The target is a PEGA domain-containing protein from a candidate bacterial phylum, and the binder is an antibody Fv, a heavy and a light variable domain. The site pairs two unlike surfaces. One is a strand whose side chains include the acids E103, E105 and E107, with small A76 close by. The other is made of loops, with N26, P27 and N28 on one side and P74, G75 and Y111 on others. A binder must answer negative charge, fit closely against a strand, and still find grip on polar loops. The binding effects described here were all calculated, as were the structures; none was measured in a laboratory.

Target sequence: MIAFGGYSLWLASKNKKKVQAFLDQNPNAAKVYIKNKIGALGSGSLGVYSVDGEARNMVMMFSEGTKTGFYLTPGAHTITVGYQKTRASLVYQSVNTTYEPTELEIEVEAYKTYQLSFNEKEEHFDFEEKN

Starting antibody, heavy then light chain: VH: DVQLQESGPSLVKPSQTLSLTCSVTGDVSTIHMWSWIRKFPGNRLEYMGYVGRLGLTRYNPSLKSRISITRDTSKNQYYLDLNSVTTEDTATYYCANNNLDYWGQGTLVTVSA VL: DIVLTQSPATLSVTPGNSVSLSCRASQSIRIALHWYQQKSHESPRLLIKYASTLVSGIPSRFSGSGSGTDFTLSINSVETEDFGMYFCQQDLKLTYTFGGGTKLEIK

Co-folded model of the target and the binder:
Amino acid sequence: MIAFGGYSLWLASKNKKKVQAFLDQNPNAAKVYIKNKIGALGSGSLGVYSVDGEARNMVMMFSEGTKTGFYLTPGAHTITVGYQKTRASLVYQSVNTTYEPTELEIEVEAYKTYQLSFNEKEEHFDFEEKN
Amino acid sequence: DVQLQESGPSLVKPSQTLSLTCSVTGDVSTIHMWSWIRKFPGNRLEYMGYVGRLGLTRYNPSLKSRISITRDTSKNQYYLDLNSVTTEDTATYYCANNNLDYWGQGTLVTVSA
Amino acid sequence: DIVLTQSPATLSVTPGNSVSLSCRASQSIRIALHWYQQKSHESPRLLIKYASTLVSGIPSRFSGSGSGTDFTLSINSVETEDFGMYFCQQDLKLTYTFGGGTKLEIK
Repeated sequence: MIAFGGYSLWLASKNKKKVQAFLDQNPNAAKVYIKNKIGALGSGSLGVYSVDGEARNMVMMFSEGTKTGFYLTPGAHTITVGYQKTRASLVYQSVNTTYEPTELEIEVEAYKTYQLSFNEKEEHFDFEEKN
Repeated sequence: DVQLQESGPSLVKPSQTLSLTCSVTGDVSTIHMWSWIRKFPGNRLEYMGYVGRLGLTRYNPSLKSRISITRDTSKNQYYLDLNSVTTEDTATYYCANNNLDYWGQGTLVTVSA
Repeated sequence: DIVLTQSPATLSVTPGNSVSLSCRASQSIRIALHWYQQKSHESPRLLIKYASTLVSGIPSRFSGSGSGTDFTLSINSVETEDFGMYFCQQDLKLTYTFGGGTKLEIK
């Protein structure tokens, strides 16, 4: 289960105004969905820390129901991403694992959709085009 | 604002390597890929390729393995190397930003014996 | 590669008259089509982005239209500073491509 604070909702609201201005100026932007994990034994949350050196509040985030993601202009981008997993404990404790932030260089094409995910077993981020 | 400026030799002999530098000044934090474009005599423009901030490259297939685009981020400089040039590589060479909305002034390179 | 074909190659016009320049793509590029002006001894200057969006600082006599494969740049009441080369460019796919250009010259 991913937990959000009230501060995060306020940031998402301010971010929507910036995103609309960005889309007005970049109608060919690509979409990148963030894949989180929710399961009976715990959860995993992928976060985007920065895009092209810009802090998170400048990332063009979007929400579509339970799905979240961000927009990018076509071409190469450097993103900083992190992952945190939480596992439930039968002894009244949860265990949180926070992986070190990672820089990725990714390439996107106009109007295309991608998915960003974390492979917990192999401990690396995956970036792939979606149909 | 961002300013780009090409520099390098104006005359290169056939079979040599053409090497150019793009120097970038201003707010470089908004640039995440650096492109090279050339204009041939007769006004034909060709996109040559780019280098990303961490070294990801994409090259025009027509240039095959002759092209290399590299960077030195500590100097805000970006480089074009084009190997084994011929007279058909005579062109004005430009560097540009991610969206091709900021261009350098261009530098004419003549390939001649 | 996506081929952009511009026509006519040369367009002669008397200042004050209006003109239209054509760019045709070999496959649909939706609205990923941009127009540049290049005068002698200058770098290309972006005029129109995404087929129809006028760039800030460009005179309103310039406009763009089209989508898919057929695109038009229009100049209402051509002025003497408008003479030069005009190029279209697509960024739907990497590698980007340019049209062969249209030369706008005084009649």

Residues are numbered sequentially along each chain. The starting antibody was the first baseline. Its heavy chain covered the acidic strand, mainly through CDR-H2, while its light chain reached the loops.

## Variant 1: heavy L54->V

Heavy L54 sits in CDR-H2. In the baseline its side chain lay against target T78, E103 and E105, while its backbone hydrogen-bonded to E105. The mutation kept a hydrophobic residue but shortened it.

Predicted binding was strongly reduced, and the baseline stayed in place. The model gave no reliable placement for V54, so its contacts cannot be read. Valine's shorter side chain probably filled the space beside the strand less well.

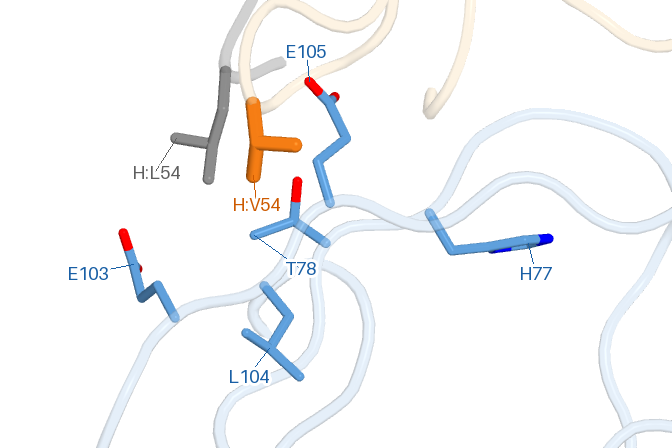
Heavy L54->V laid onto the baseline's pose, with the old side chain in gray, the new one in orange and target residues, including T78, E103 and E105, in blue. Here and below, any dashes link polar atoms that lie close in one sampled model; only those that persist from model to model count as bonds in the text.

## Variant 2: light Y50->D + L92->Y + L94->F

All three mutations were in the light chain. Y50, in CDR-L2, packed against target N26, P27 and N28 and hydrogen-bonded to N28. In CDR-L3, L92 rested on Y111 and L94 on E107.

Together they strongly reduced predicted binding, and none was kept. The new residues had no trustworthy pose, and the three effects cannot be separated. One possible contributor was the loss of the aromatic ring at position 50, which had covered P27.

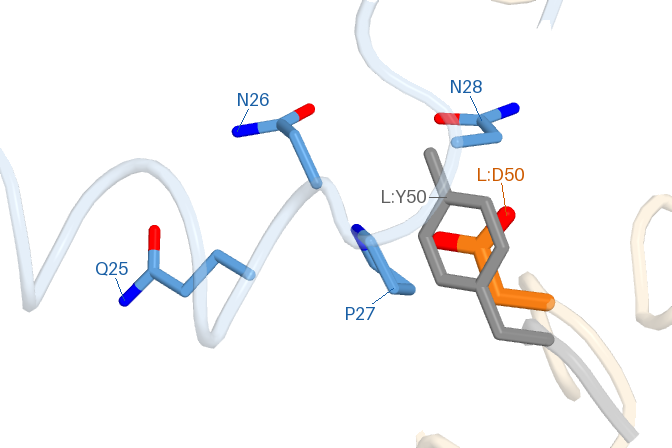
Light Y50->D, with target residues Q25, N26, P27 and N28.

## Variant 3: light D91->N

Light D91, in CDR-L3, hydrogen-bonded to target N28. The mutation exchanged a negatively charged carboxylate for a neutral amide of nearly the same size.

Predicted binding was improved, so N91 entered the baseline. The link to N28 remained, now made by the binder's backbone. Removing a negative charge probably suited a target surface already rich in acids.

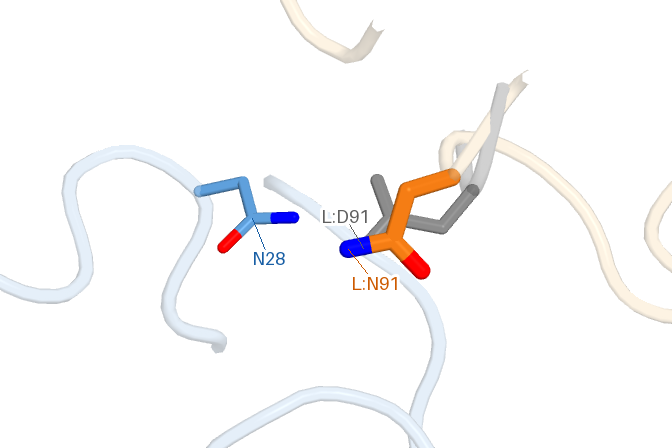
Light D91->N, with target residue N28.

## Variant 4: heavy G52->N

Heavy G52, in CDR-H2, had only marginal contact with target A76 and E105. Asparagine added a polar side chain where there had been none.

Predicted binding was strongly reduced, and G52 was retained. No dependable position emerged for N52. The likeliest reason is size: there may be little room for a side chain between this part of the loop and the strand.

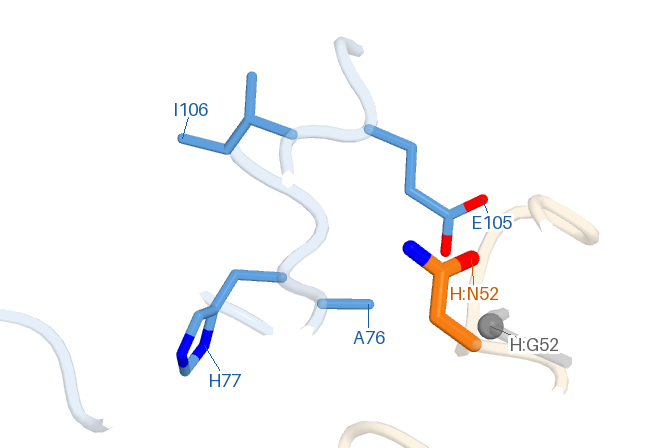
Heavy G52->N laid onto the baseline's pose, with target residues A76, H77, E105 and I106.

## Variant 5: heavy G52->W + light R30->Y + light Y50->L

This variant placed the largest natural side chain at heavy 52, again replacing a glycine that only grazed A76 and E105. In the light chain, R30 of CDR-L1 had packed on target Y111, and Y50 had held N26, P27 and N28.

The combination strongly reduced predicted binding and was set aside. None of the three new residues was placed with confidence. Tryptophan's bulk at position 52 may have contributed, but the two light-chain mutations could equally have done harm.

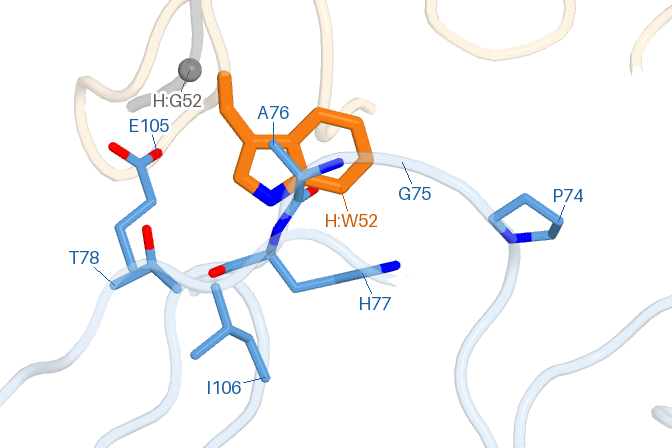
Heavy G52->W laid onto the baseline's pose, with target residues including G75, A76, H77 and E105.

## Variant 6: heavy M33->T + light V55->E + light Y96->L

Heavy M33, in CDR-H1, packed on target G75 and A76. Light V55, in CDR-L2, had no lasting contact with the target, and light Y96, in CDR-L3, touched P74 only lightly.

Predicted binding was improved, and all three mutations joined the baseline. T33 still packed on A76 but no longer on G75, while E55 and L96 made no steady contact. Light L94, itself unchanged, now also packed on P74 and E109. Smaller side chains at heavy 33 and light 96 may have let L94 settle there, though the benefit cannot be assigned to any one mutation.

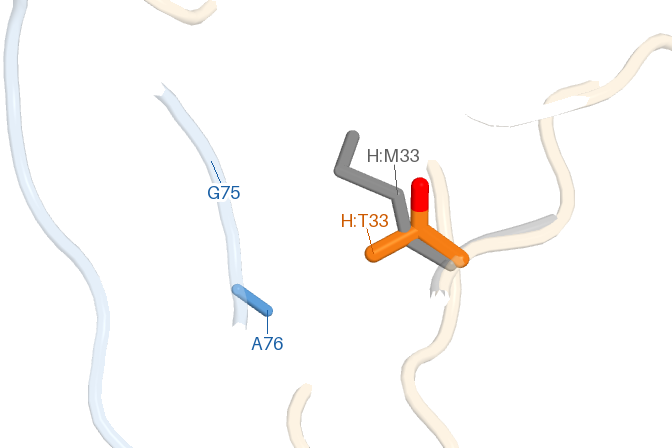
Heavy M33->T, with target residues G75 and A76.

## Variant 7: heavy G52->Y

In the updated baseline, heavy G52 made only slight contact with target E105. Tyrosine offered an aromatic ring and a hydroxyl group that might, on paper, have engaged the strand.

Predicted binding was strongly reduced, and glycine stayed. The model could not place Y52 reliably. As with asparagine at this position, added bulk is the simplest explanation.

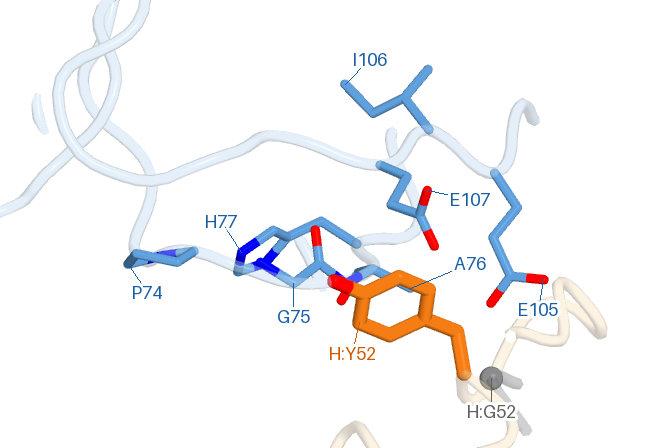
Heavy G52->Y laid onto the baseline's pose, with target residues including A76, H77, E105 and E107.

## Variant 8: heavy R53->S + heavy R58->Y + light L92->S

Two of these mutations removed arginines from CDR-H2. R53 made a backbone hydrogen bond to target E105, and R58 formed a salt bridge with E107. The third replaced light L92, which packed on Y111, with a small polar residue.

Predicted binding was strongly reduced, and the baseline was unchanged. No new contacts could be assigned with confidence. Losing two positive charges opposite an acidic strand is a plausible cause, but L92->S may also have played a part.

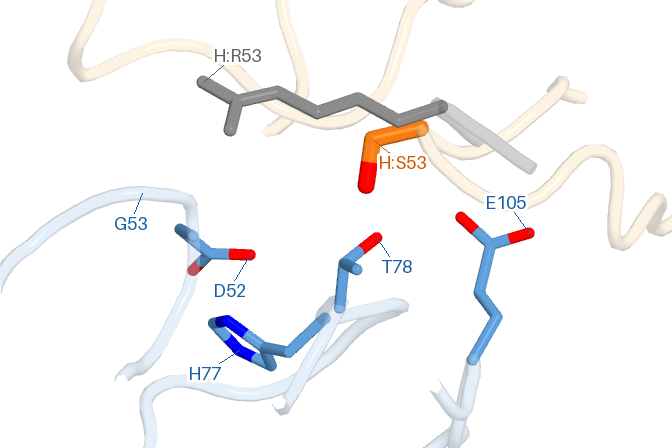
Heavy R53->S laid onto the baseline's pose, with target residues including D52, T78 and E105.

## Variant 9: heavy Y50->R + L54->N + R58->P

All three mutations fell in heavy CDR-H2. Y50 packed on target A76 and hydrogen-bonded to E107; L54 packed on T78, E103 and E105; and R58 held its salt bridge with E107.

Predicted binding was strongly reduced, and none of the three was carried forward. The altered loop had no reliable pose. The variant gave up R58's charge and L54's hydrophobic packing at once, and either loss might have been costly.

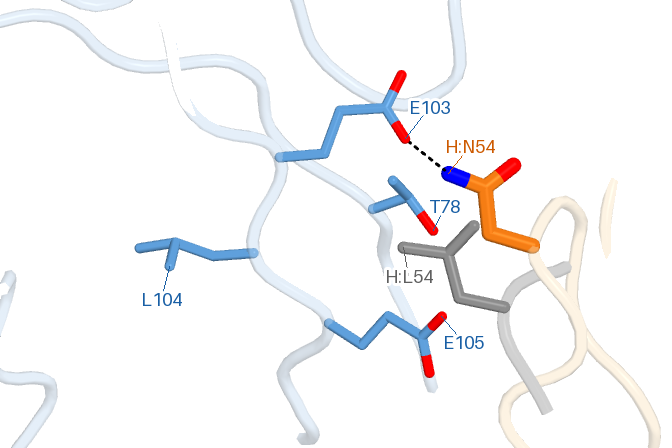
Heavy L54->N, with target residues T78, E103, L104 and E105.

## Variant 10: heavy R53->L

Here heavy R53 was changed alone. Its listed contact in the baseline was the backbone hydrogen bond to target E105, which does not depend directly on the side chain. Leucine kept considerable bulk but removed the positive charge.

Predicted binding was strongly reduced, and R53 stayed. L53 preserved the backbone hydrogen bond, so that contact does not explain the result. The arginine's charge probably helped through broader attraction to the nearby acids.

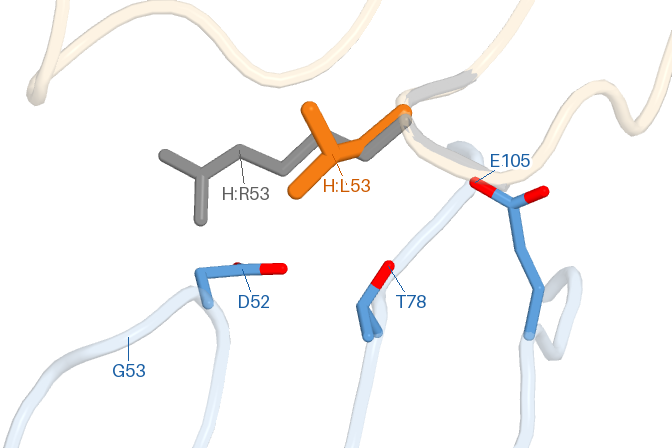
Heavy R53->L, with target residues D52, G53, T78 and E105.

## Variant 11: heavy H32->K

Heavy H32, in CDR-H1, packed on target D52, and its side chain hydrogen-bonded to the backbone of A76. Lysine brought a full positive charge close to that aspartate.

Predicted binding was strongly reduced, and histidine was kept. K32 had no confident placement. Long, flexible lysine probably could not replace the compact aromatic ring of histidine, even with an acid nearby.

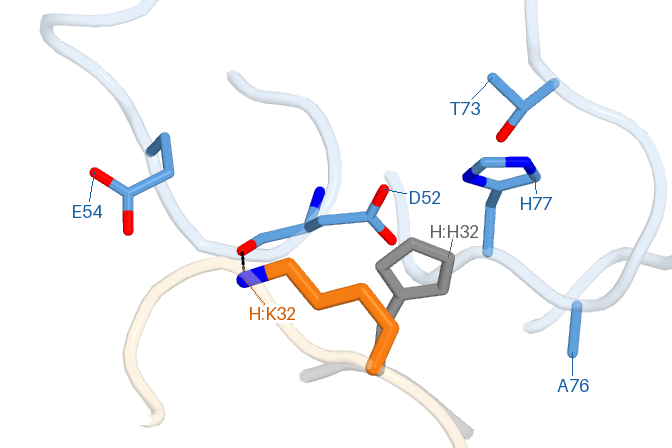
Heavy H32->K, with target residues including D52, A76 and H77.

## Variant 12: heavy G52->A + heavy N99->Y + light E55->V

Heavy G52 again had only a faint contact with target E105. Heavy N99, in CDR-H3, and light E55 had no steady contacts. This variant added a single methyl group at 52 and a large ring at 99, and returned light 55 to its original valine.

Predicted binding was strongly reduced, so the baseline kept G52, N99 and E55. A52 grazed A76 and E105, Y99 brushed T73, and V55 touched nothing steadily. Heavy L54 lost its packing on E103. Added bulk may have disturbed the loop's fit, but the mutation responsible cannot be identified.

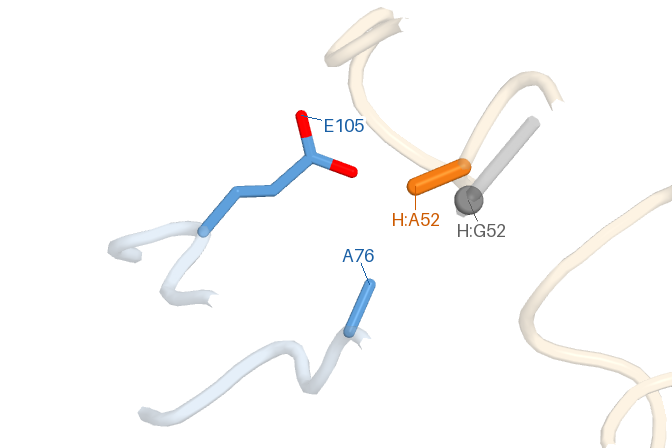
Heavy G52->A, with target residues A76 and E105.

## Variant 13: light R30->T

Light R30 packed on target Y111. Threonine is smaller and uncharged, but still able to hydrogen-bond.

Predicted binding was strongly reduced, and R30 was retained. T30 still packed on Y111 and even gained a hydrogen bond to it, so the contacts do not explain the loss. The missing positive charge may matter on this largely acidic surface.

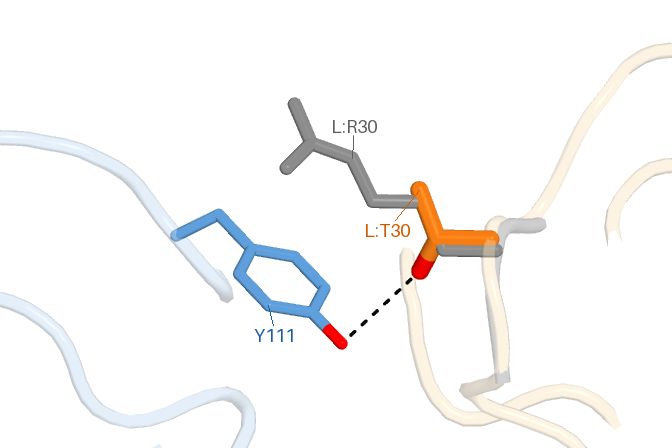
Light R30->T, with target residue Y111.

## Variant 14: light L92->V

Light L92 packed on target Y111. Valine kept the hydrophobic character in a slightly smaller form.

Predicted binding was improved, and V92 entered the baseline. Its contacts were lighter, no more than a graze of A110 and Y111, so they do not account for the gain. Relief of crowding beside Y111 is one possibility.

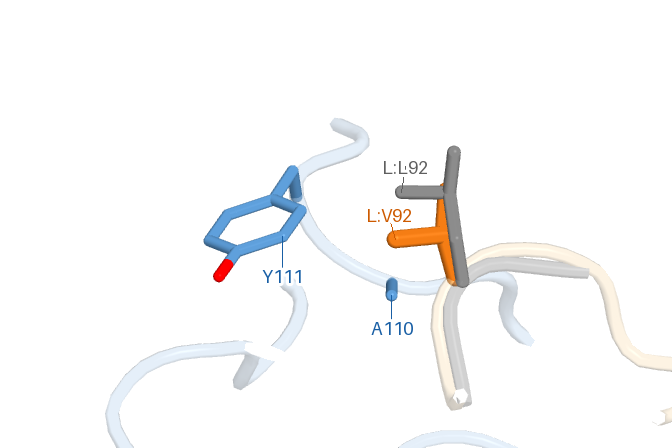
Light L92->V, with target residues A110 and Y111.

## Variant 15: heavy L56->Y

Heavy L56, in CDR-H2, made a backbone hydrogen bond to target E105 and packed on E105, I106 and E107. Tyrosine offered a larger, more polar side chain.

Predicted binding was reduced, though less severely than in many other variants, and L56 stayed. Y56 kept the backbone bond, gained a hydrogen bond to E107 and still packed on both glutamates, while heavy R58 also packed on E107. Contact with I106 was lost, which may have outweighed the added polar bond.

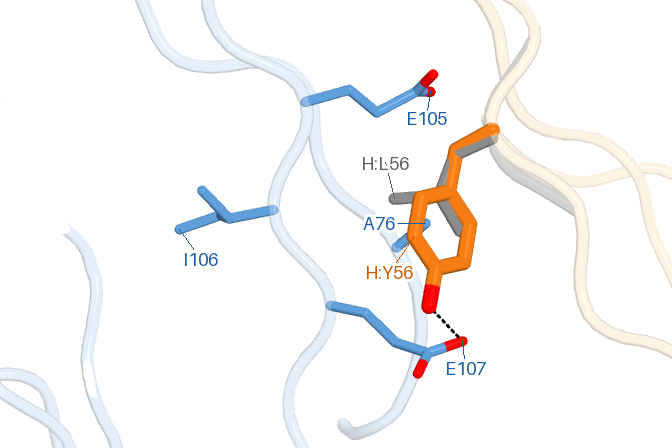
Heavy L56->Y, with target residues A76, E105, I106 and E107.

## The resulting design

The best design was the baseline left after L56->Y was set aside. It carried heavy M33->T and light D91->N, V55->E, Y96->L and L92->V, and its predicted binding was greatly improved over the starting antibody.

Best design, heavy then light chain: VH: DVQLQESGPSLVKPSQTLSLTCSVTGDVSTIHTWSWIRKFPGNRLEYMGYVGRLGLTRYNPSLKSRISITRDTSKNQYYLDLNSVTTEDTATYYCANNNLDYWGQGTLVTVSA VL: DIVLTQSPATLSVTPGNSVSLSCRASQSIRIALHWYQQKSHESPRLLIKYASTLESGIPSRFSGSGSGTDFTLSINSVETEDFGMYFCQQNVKLTLTFGGGTKLEIK

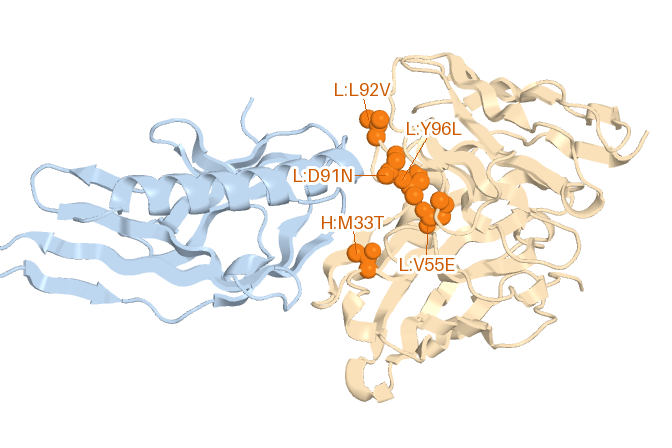
The whole complex, with the target in pale blue, the binder in pale orange and the side chains that differ from the start shown as orange spheres.

## What this target wants from a binder

The predictions favor a heavy chain that lays CDR-H2 closely along the acidic strand. Position 52 should remain glycine: asparagine and tyrosine each failed alone in the predictions, and tryptophan and alanine did so in combinations. Leucine suits positions 54 and 56, where shortening the first or enlarging the second was predicted to cost binding. Arginine suits 53, and probably 58, whose salt bridge with E107 was lost only in multiple-mutation variants. Histidine is favored at 32; lysine's charge was no substitute.

On the light chain, arginine is favored at 30 and asparagine at 91. A modest hydrophobic residue, valine, is favored at 92. Tyrosine at 50 and leucine at 94 appear useful, but they were changed only alongside other residues. The gain from heavy T33 with light E55 and L96 likewise belongs to the group.

The main things to avoid are bulk at heavy 52, loss of positive charge facing the acids, and needless negative charge beside N28. Nor should a new hydrogen bond be taken as proof of improvement: light T30 and heavy Y56 each gained one while predicted binding fell.